# Side-chain edits in a minibinder against a YdhG-like protein

The target is a YdhG-like domain-containing protein from Bacteroidota.

Target sequence: MSEAAVTAYFAQLDHPLKDAAEQLRDFILSANPLISEQIKWNSPAFYFTGEVKNADPKAYKGDLVVFHLRRKDEVLLIFPNGAQINDPTGLLGGKFTDTRKSISFTSLEQVIANEEALSTVMNLLVEWVEADN

Starting binder sequence: MSREERLALARELLAEMQEYWAEIARIGLDMSERVVRLLERINRTNGRYEAVVGDDDELVFDSMR

The predicted pose of the binder on its target:
């Protein structure tokens, strides 16, 4: 059901990096079977499908990554809890004052080149959510 | 409009679009007249959201909390 909304979102998306965003969708879903998709904050969002214990809604613990497509020159990935993992890849960045981190992709080639690093980040986030259960 | 008022309105507009997306998810991927009307509502509501947040990236990110 949520897949239908995300599919509708992409079907109507008018963005220069639509192909990069679609590739990111596939890589994120493929990284771990406990990741699923929905629309949240008017954007494609990917969440942990298992049980989230001690769920402070303001922590967004099960929200793994959200697309931010307002700028036409990038696909920005926002990770609500990116600061909570020890990222060995160096991909996570951004200038947030809380637990959020981001990755900016500016081309399909950049997305393809970073498939394994992104998978590492996604799996570390899933591990983090599971461990705190 | 104050920053606090803009933030509250931005959150309301995001919540409104969330309800339209939830309805699309329930209908399924069928480009019926109903889905087209919901996408039109989403587009208009997003236009209002964009006008409220403007170029204020911090407000955008705060509204996504």
């Amino acid at each position: 059901m949520s897949e239908a909304a995300v599919t509708a979102y992409f079907a109507q998306l008018d963005h220069p990096l639509k192909d990069a965003a679609e590739q990111l969708r596939d890589f994120i879903l493929s990284a771990n079977p406990l990741i699923s998709e929905q629309i949240k904050w008017n954007s494609p969002a990917f969440y942990f499908t298992g049980e989230v214990k001690n769920a402070d809604p303001k922590a967004y613990k099960g929200d793994l990554v959200v697309f931010h497509l307002r700028r036409k020159d990038e696909v920005l990935l926002i990770f609500p809890n990116g600061a909570q993992i020890n990222d060995p890849t160096g991909l996570l960045g951004g200038k947030f004052t809380d637990t959020r981190k981001s990755i900016s992709f500016t081309s399909l080639e950049q997305v393809i080149a970073n498939e394994e690093a992104l998978s590492t980040v996604m799996n570390l986030l899933v591990e983090w959510v599971e461990a705190d259960n | 409009m104050s920053r606090e008022e803009r933030l509250a309105l931005a959150r309301e507009l995001l919540a409104e679009m969330q309800e339209y997306w939830a309805e699309i998810a329930r209908i399924g991927l069928d480009m019926s007249e109903r889905v087209v009307r919901l996408l039109e509502r989403i587009n208009r509501t997003n236009g209002r959201y964009e006008a409220v947040v403007g170029d204020d990236d911090e407000l955008v990110f705060d509204s996504m909390r």

All structures and binding effects described here are model predictions, not experimental findings.

## Variant 1: A22S/I27V

With A22S/I27V, both in the binder's first helix, the modelled interface improves. The starting design has no reliable placement on the target, whereas this variant has a defined one. Neither S22 nor V27 keeps a steady contact with the target, so the contacts do not explain the gain. A more polar residue at 22 and a smaller one at 27 may act through the binder's own fold, but their effects cannot be separated. The variant becomes the reference, the design against which further edits are made and compared.

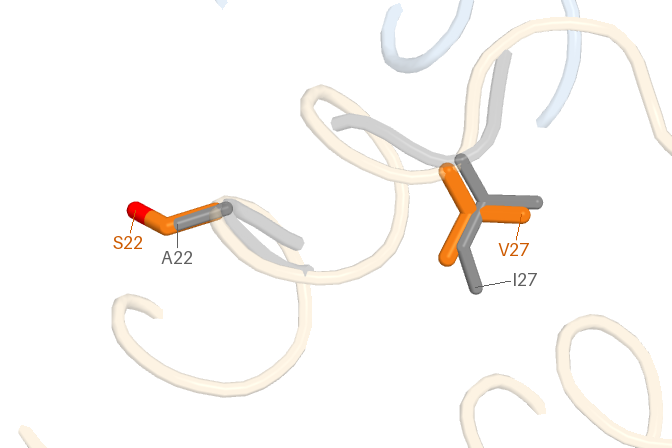
A22S/I27V, with no target residue near enough to draw; close-ups show old side chains in gray, new ones in orange and target residues in blue. In every panel, a dashed line is a polar contact in that particular model; the text goes by what most predictions agree on, which may be fewer bonds.

## Variant 2: Y20M

Y20M, also in helix 1, is predicted to impair binding. Neither the aromatic ring nor the flexible methionine engages the target steadily. A new hydrogen bond appears elsewhere, between binder N43 and target Q12, but it does not account for a decline. The tyrosine may support the binder's own structure, and it stays.

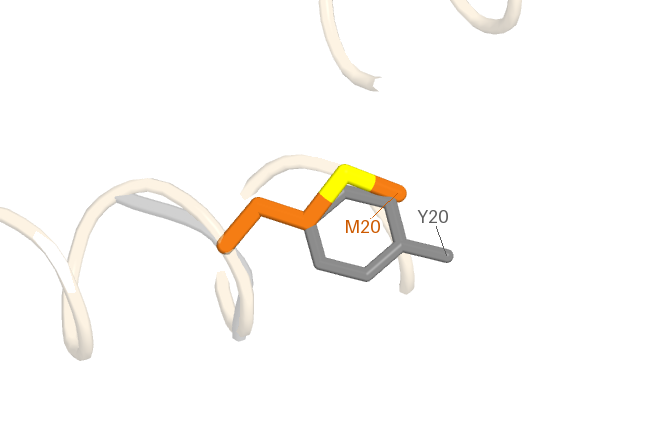
Y20M, with no target residue within drawing range.

## Variant 3: E50Q/G54E

Computed binding goes down sharply with E50Q/G54E. In the reference, both positions hold target R70: E50, in helix 2, packs against it and forms a salt bridge, while G54, in the following loop, hydrogen-bonds to it through the backbone. The variant has no dependable pose. Glutamine removes the charge needed for the salt bridge, and replacing glycine may restrict a loop that must bend to reach the arginine. Either could be responsible, and both edits are dropped.

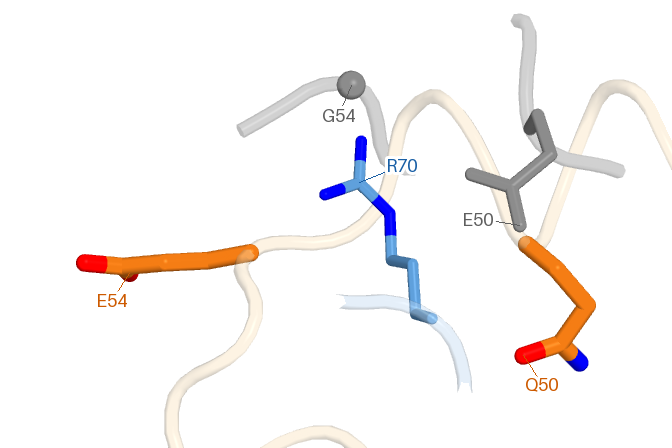
E50Q/G54E beside target R70.

## Variant 4: Q18L/S63I

The modelled interface deteriorates badly under Q18L/S63I. Binder Q18, in helix 1, hydrogen-bonds to the backbone of target I39, and S63, in helix 3, only grazes target W41. With two hydrophobic replacements, the binder cannot be placed with confidence. Leucine has no polar group to offer the target backbone, and isoleucine adds branched bulk near the tryptophan. The pair does not reveal which matters more, and neither is kept.

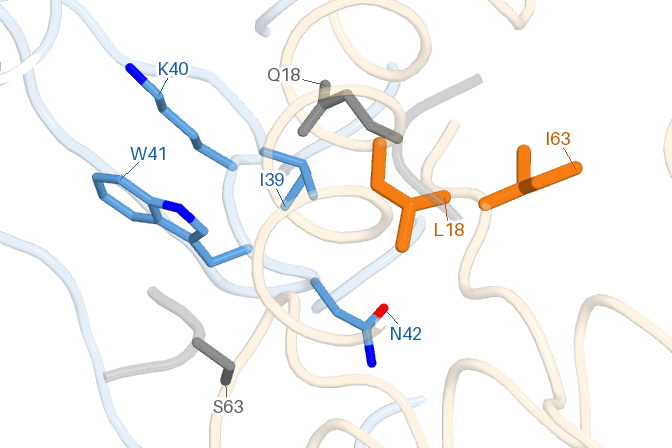
Q18L/S63I overlaid on the reference pose, with target I39, K40, W41 and N42.

## Variant 5: R65Y

R65Y, at the binder's C-terminus, is predicted to impair binding severely. The arginine lies against target Y60 and R100 and forms a salt bridge with target D98, although its charge sits close to the like charge of R100. Tyrosine would remove that repulsion, yet the pose becomes uncertain. The attraction to D98 and the reach of a long, flexible side chain probably outweigh the cost of the nearby arginine. R65 remains.

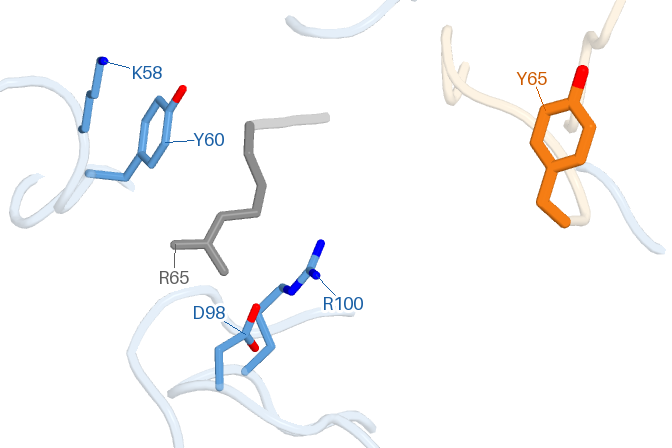
R65Y superimposed on the reference pose, near target K58, Y60, D98 and R100.

## Variant 6: W21F/V60D

For W21F/V60D, computed binding falls steeply. Binder W21, in helix 1, packs against target A5, Y9 and I39 and hydrogen-bonds to target N42. Binder V60, in helix 3, rests on target R70. No reliable pose survives the two edits. Phenylalanine covers less surface than tryptophan and lacks its ring NH. Aspartate might in principle pair with R70, but it gives up a nonpolar contact and is a poor helix former. The loss cannot be assigned to one edit, and the reference is unchanged.

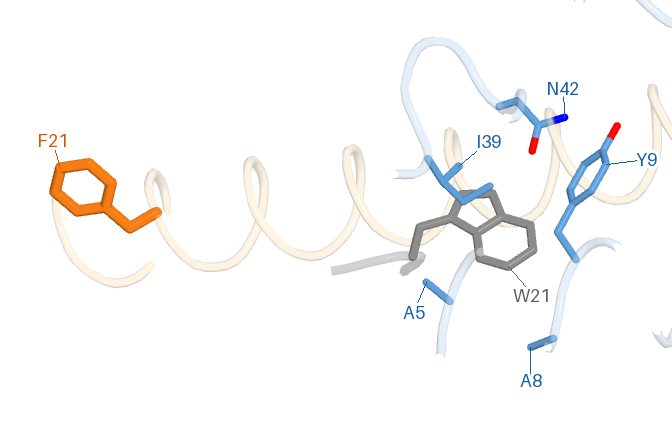
W21F set on the reference pose, among target A5, A8, Y9, I39 and N42.

## Variant 7: F61Y

Adding a hydroxyl in helix 3 through F61Y is predicted to improve binding. The phenylalanine packs against target H68, L76, I78 and F96, and its backbone hydrogen-bonds to target R100. Tyrosine keeps H68, F96 and the backbone bond, though not the contacts with L76 and I78. Nearby, binder M64 gains a contact with target H68.

No hydrogen bond from the new hydroxyl is evident, so the reason for the gain is unclear. The ring may sit a little differently and let the end of the helix settle against the target. This variant becomes the reference.

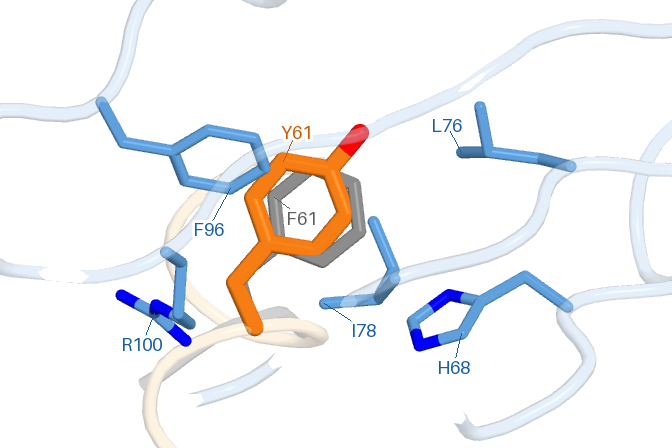
F61Y with target H68, L76, I78, F96 and R100.

## Variant 8: Q18V

Q18V makes the modelled interface deteriorate sharply. The hydrogen bond from binder Q18 to the backbone of target I39 is impossible for valine, and the binder loses its defined placement. Here a nonpolar replacement at 18 is enough to do harm by itself. Valine is also less at home in a helix, but the similar result with the leucine-containing variant suggests a need for a polar group facing the target backbone. The edit is discarded.

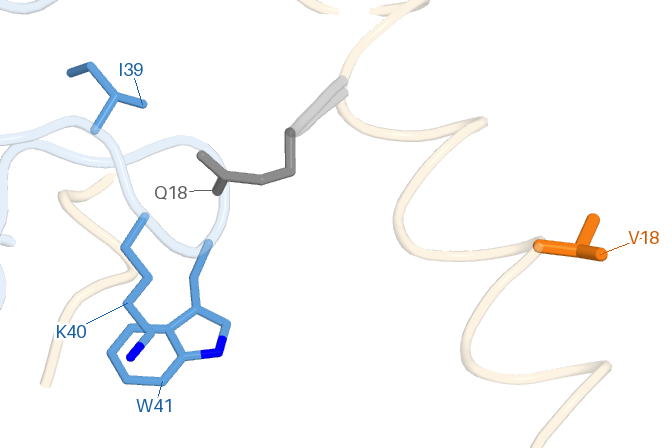
Q18V overlaid on the reference pose, beside target I39, K40 and W41.

## Variant 9: R65Y

When R65Y is made in the reference carrying Y61, computed binding again goes far down. In this background, binder R65 has a backbone hydrogen bond to target Y60, in addition to its packing on Y60 and R100 and its salt bridge with D98. The tyrosine variant has no trustworthy pose. Since any residue can supply a backbone, the repeated loss points to the arginine side chain, which is retained.

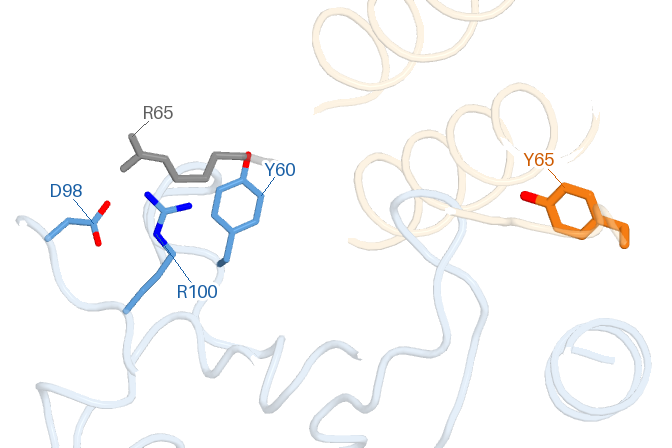
R65Y placed on the reference pose, with target Y60, D98 and R100.

## Variant 10: E58Q/M64W

The helix 3 pair E58Q/M64W is predicted to impair binding heavily. Binder E58 has no lasting target contact, whereas M64 packs against target W41 and H68 and hydrogen-bonds to W41 through its backbone. The variant's placement is unresolved. Methionine can bend to fit between rings, and a broad, rigid tryptophan may be too large for that space. An effect of the lost charge at 58 cannot be excluded. Both edits are left behind.

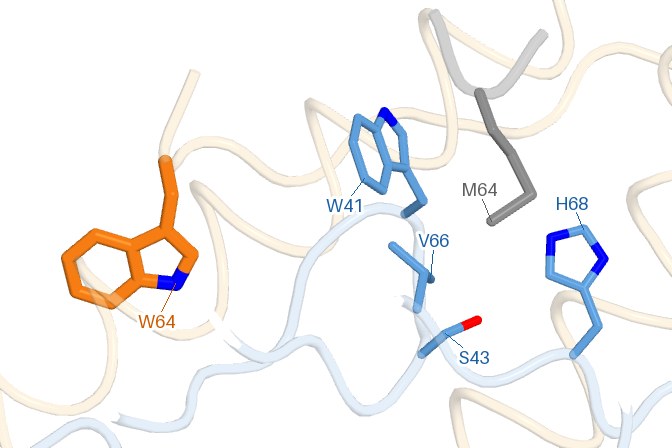
M64W superimposed on the reference pose, near target W41, S43, V66 and H68.

## Variant 11: V53I/R65M

Under V53I/R65M, the modelled interface deteriorates greatly. Binder V53, at the end of helix 2, just brushes target R70, and R65 makes its contacts with target Y60, D98 and R100. The variant lacks a reliable pose. Methionine keeps much of arginine's length and flexibility but cannot form the salt bridge to D98. That fits the tyrosine results and suggests that the charge matters, although the larger residue at 53 may also contribute. The reference stands.

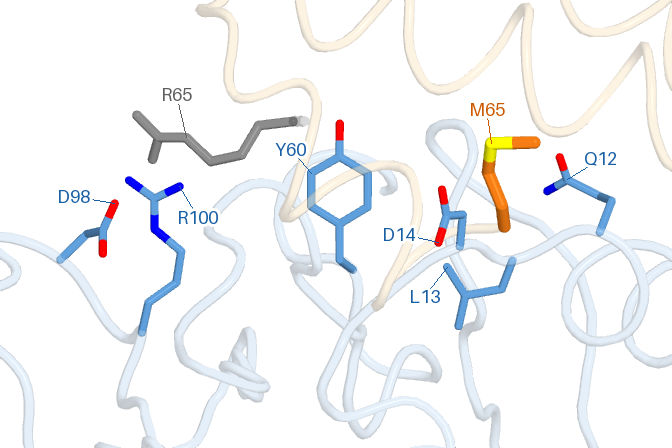
R65M set on the reference pose, with target Q12, L13, D14, Y60, D98 and R100.

## Variant 12: V53R

Computed binding drops a long way with V53R. Binder V53 makes only marginal contact with target R70, yet with arginine in its place the binder cannot be positioned confidently. The edit puts a long, positive side chain near target R70 and K72, where it could be repelled or compete for binder E50. Crowding is also possible, since both replacements tried here are larger than valine. V53 is kept.

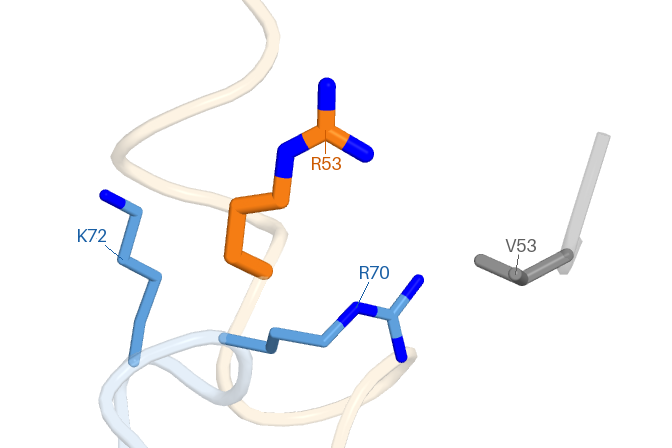
V53R overlaid on the reference pose, next to target R70 and K72.

## Variant 13: D62W

D62W, in helix 3, is predicted to impair binding greatly. The aspartate has only slight contact with target R100, and the tryptophan variant has no settled pose. So small a contact hardly explains the size of the loss. The negative charge may complement R100 without a steady salt bridge, or the bulky ring may not fit against the target. The edit is not carried forward.

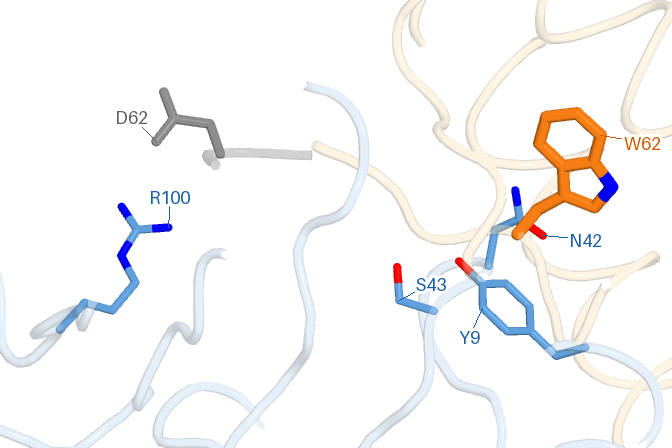
D62W placed on the reference pose, among target Y9, N42, S43 and R100.

## Variant 14: Q18D

With Q18D in helix 1, the modelled interface improves markedly. Glutamine makes a hydrogen bond to the backbone of target I39. Aspartate instead bonds to the backbone of both W41 and N42 and packs against K40 and W41. Elsewhere, binder M64 exchanges its contact with target H68 for one with V66.

A carboxylate is well suited to accept hydrogen bonds from successive backbone NH groups in a loop, and a short side chain gives up little freedom in doing so. This probably explains why aspartate outperforms glutamine, while the valine and leucine variants, which cannot make such bonds, fare poorly. The variant becomes the reference.

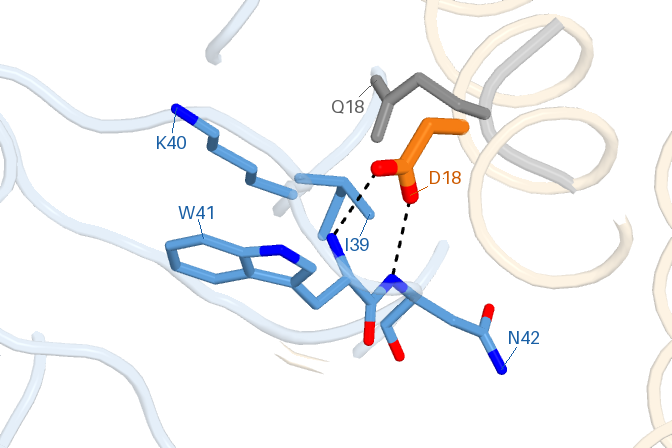
Q18D with target I39, K40, W41 and N42.

## Variant 15: E4A

E4A leaves computed binding essentially unchanged. The position lies near the start of helix 1, and neither glutamate nor alanine is in steady contact with the target. The charge there appears to be dispensable, but removing it brings no advantage, so the reference keeps E4.

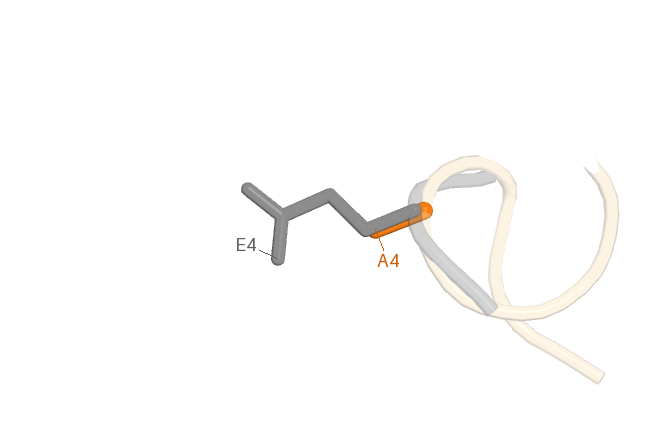
E4A, with no target residue close enough to show.

## Variant 16: S32E

The modelled interface holds about level with S32E, in helix 2. Neither side chain engages the target steadily. Elsewhere, binder D57 gains a salt bridge with target R71, and binder M64 shifts from target V66 back to H68. These rearrangements bring no net benefit, so an extra salt bridge in a model need not signal a better design. The edit is not adopted.

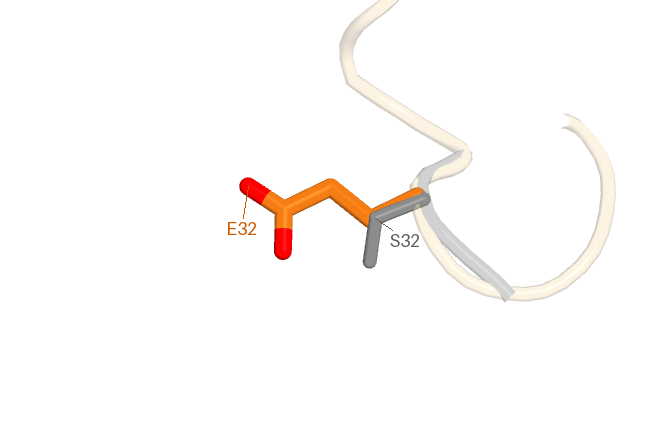
S32E, with no target residue near enough to appear.

## Variant 17: N46L

N46L, in helix 2, is predicted to have little effect on binding. The asparagine hydrogen-bonds to target N42, which leucine only skims. That bond seems to be expendable, perhaps because binder D18 and W21 also hydrogen-bond to N42 in the reference. N46 stays.

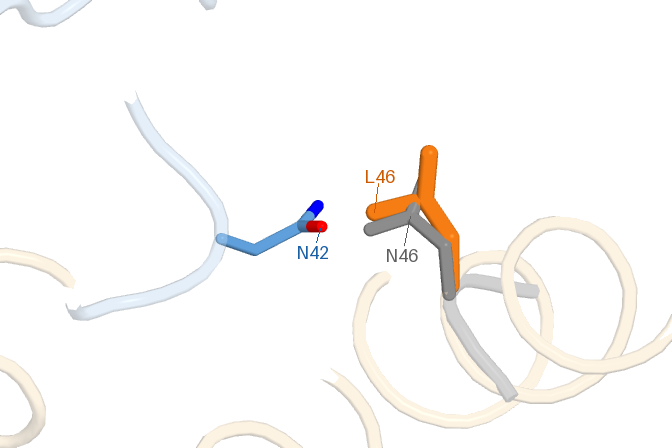
N46L beside target N42.

## The resulting design

The best design is variant 14, which carries Q18D/A22S/I27V/F61Y. Its predicted binding is far better than that of the starting design, and its interface is modelled with confidence.

Final binder sequence: MSREERLALARELLAEMDEYWSEIARVGLDMSERVVRLLERINRTNGRYEAVVGDDDELVYDSMR

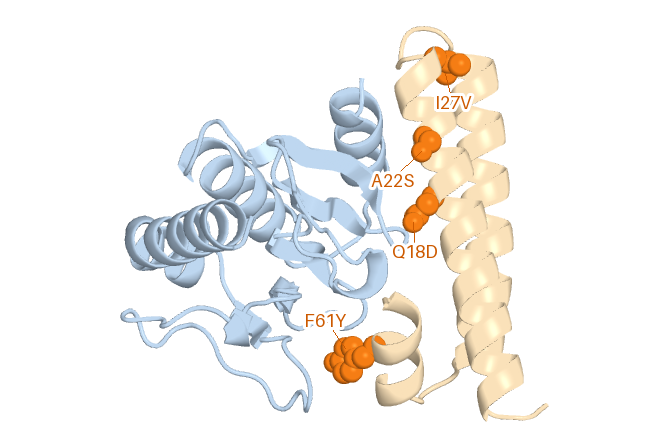
The whole final complex, with the target in pale blue, the binder in pale orange and side chains that differ from the start as orange spheres.

## What the predictions favor for this target

Around the target's W41–N42 loop, the predictions favor a short hydrogen-bond acceptor at binder position 18, with aspartate the best residue tried. Beside it, binder W21 covers target A5, A8, Y9 and I39 and bonds to N42, although its importance is tested only in a paired edit. Binder L14 and M17 pack on target W41 and N42, and A25 and L29 meet the target's N-terminal region; these four are untested.

At the binder's C-terminal end, the predictions prefer tyrosine to phenylalanine at 61, where the final model places the ring against target H68, I78 and F96. They favor arginine at 65, paired with target D98. Paired edits also give tentative support to a flexible methionine at 64, against target W41 and V66, and to E50, G54 and V60 around target R70.

The changes to avoid are a nonpolar residue at 18, an uncharged replacement at 65, a large positive residue at 53 and a bulky ring in place of D62. Positions 4, 32 and 46 tolerate the edits tried. Lack of target contact does not guarantee such freedom, since the predictions also favor keeping Y20 and the S22/V27 pair.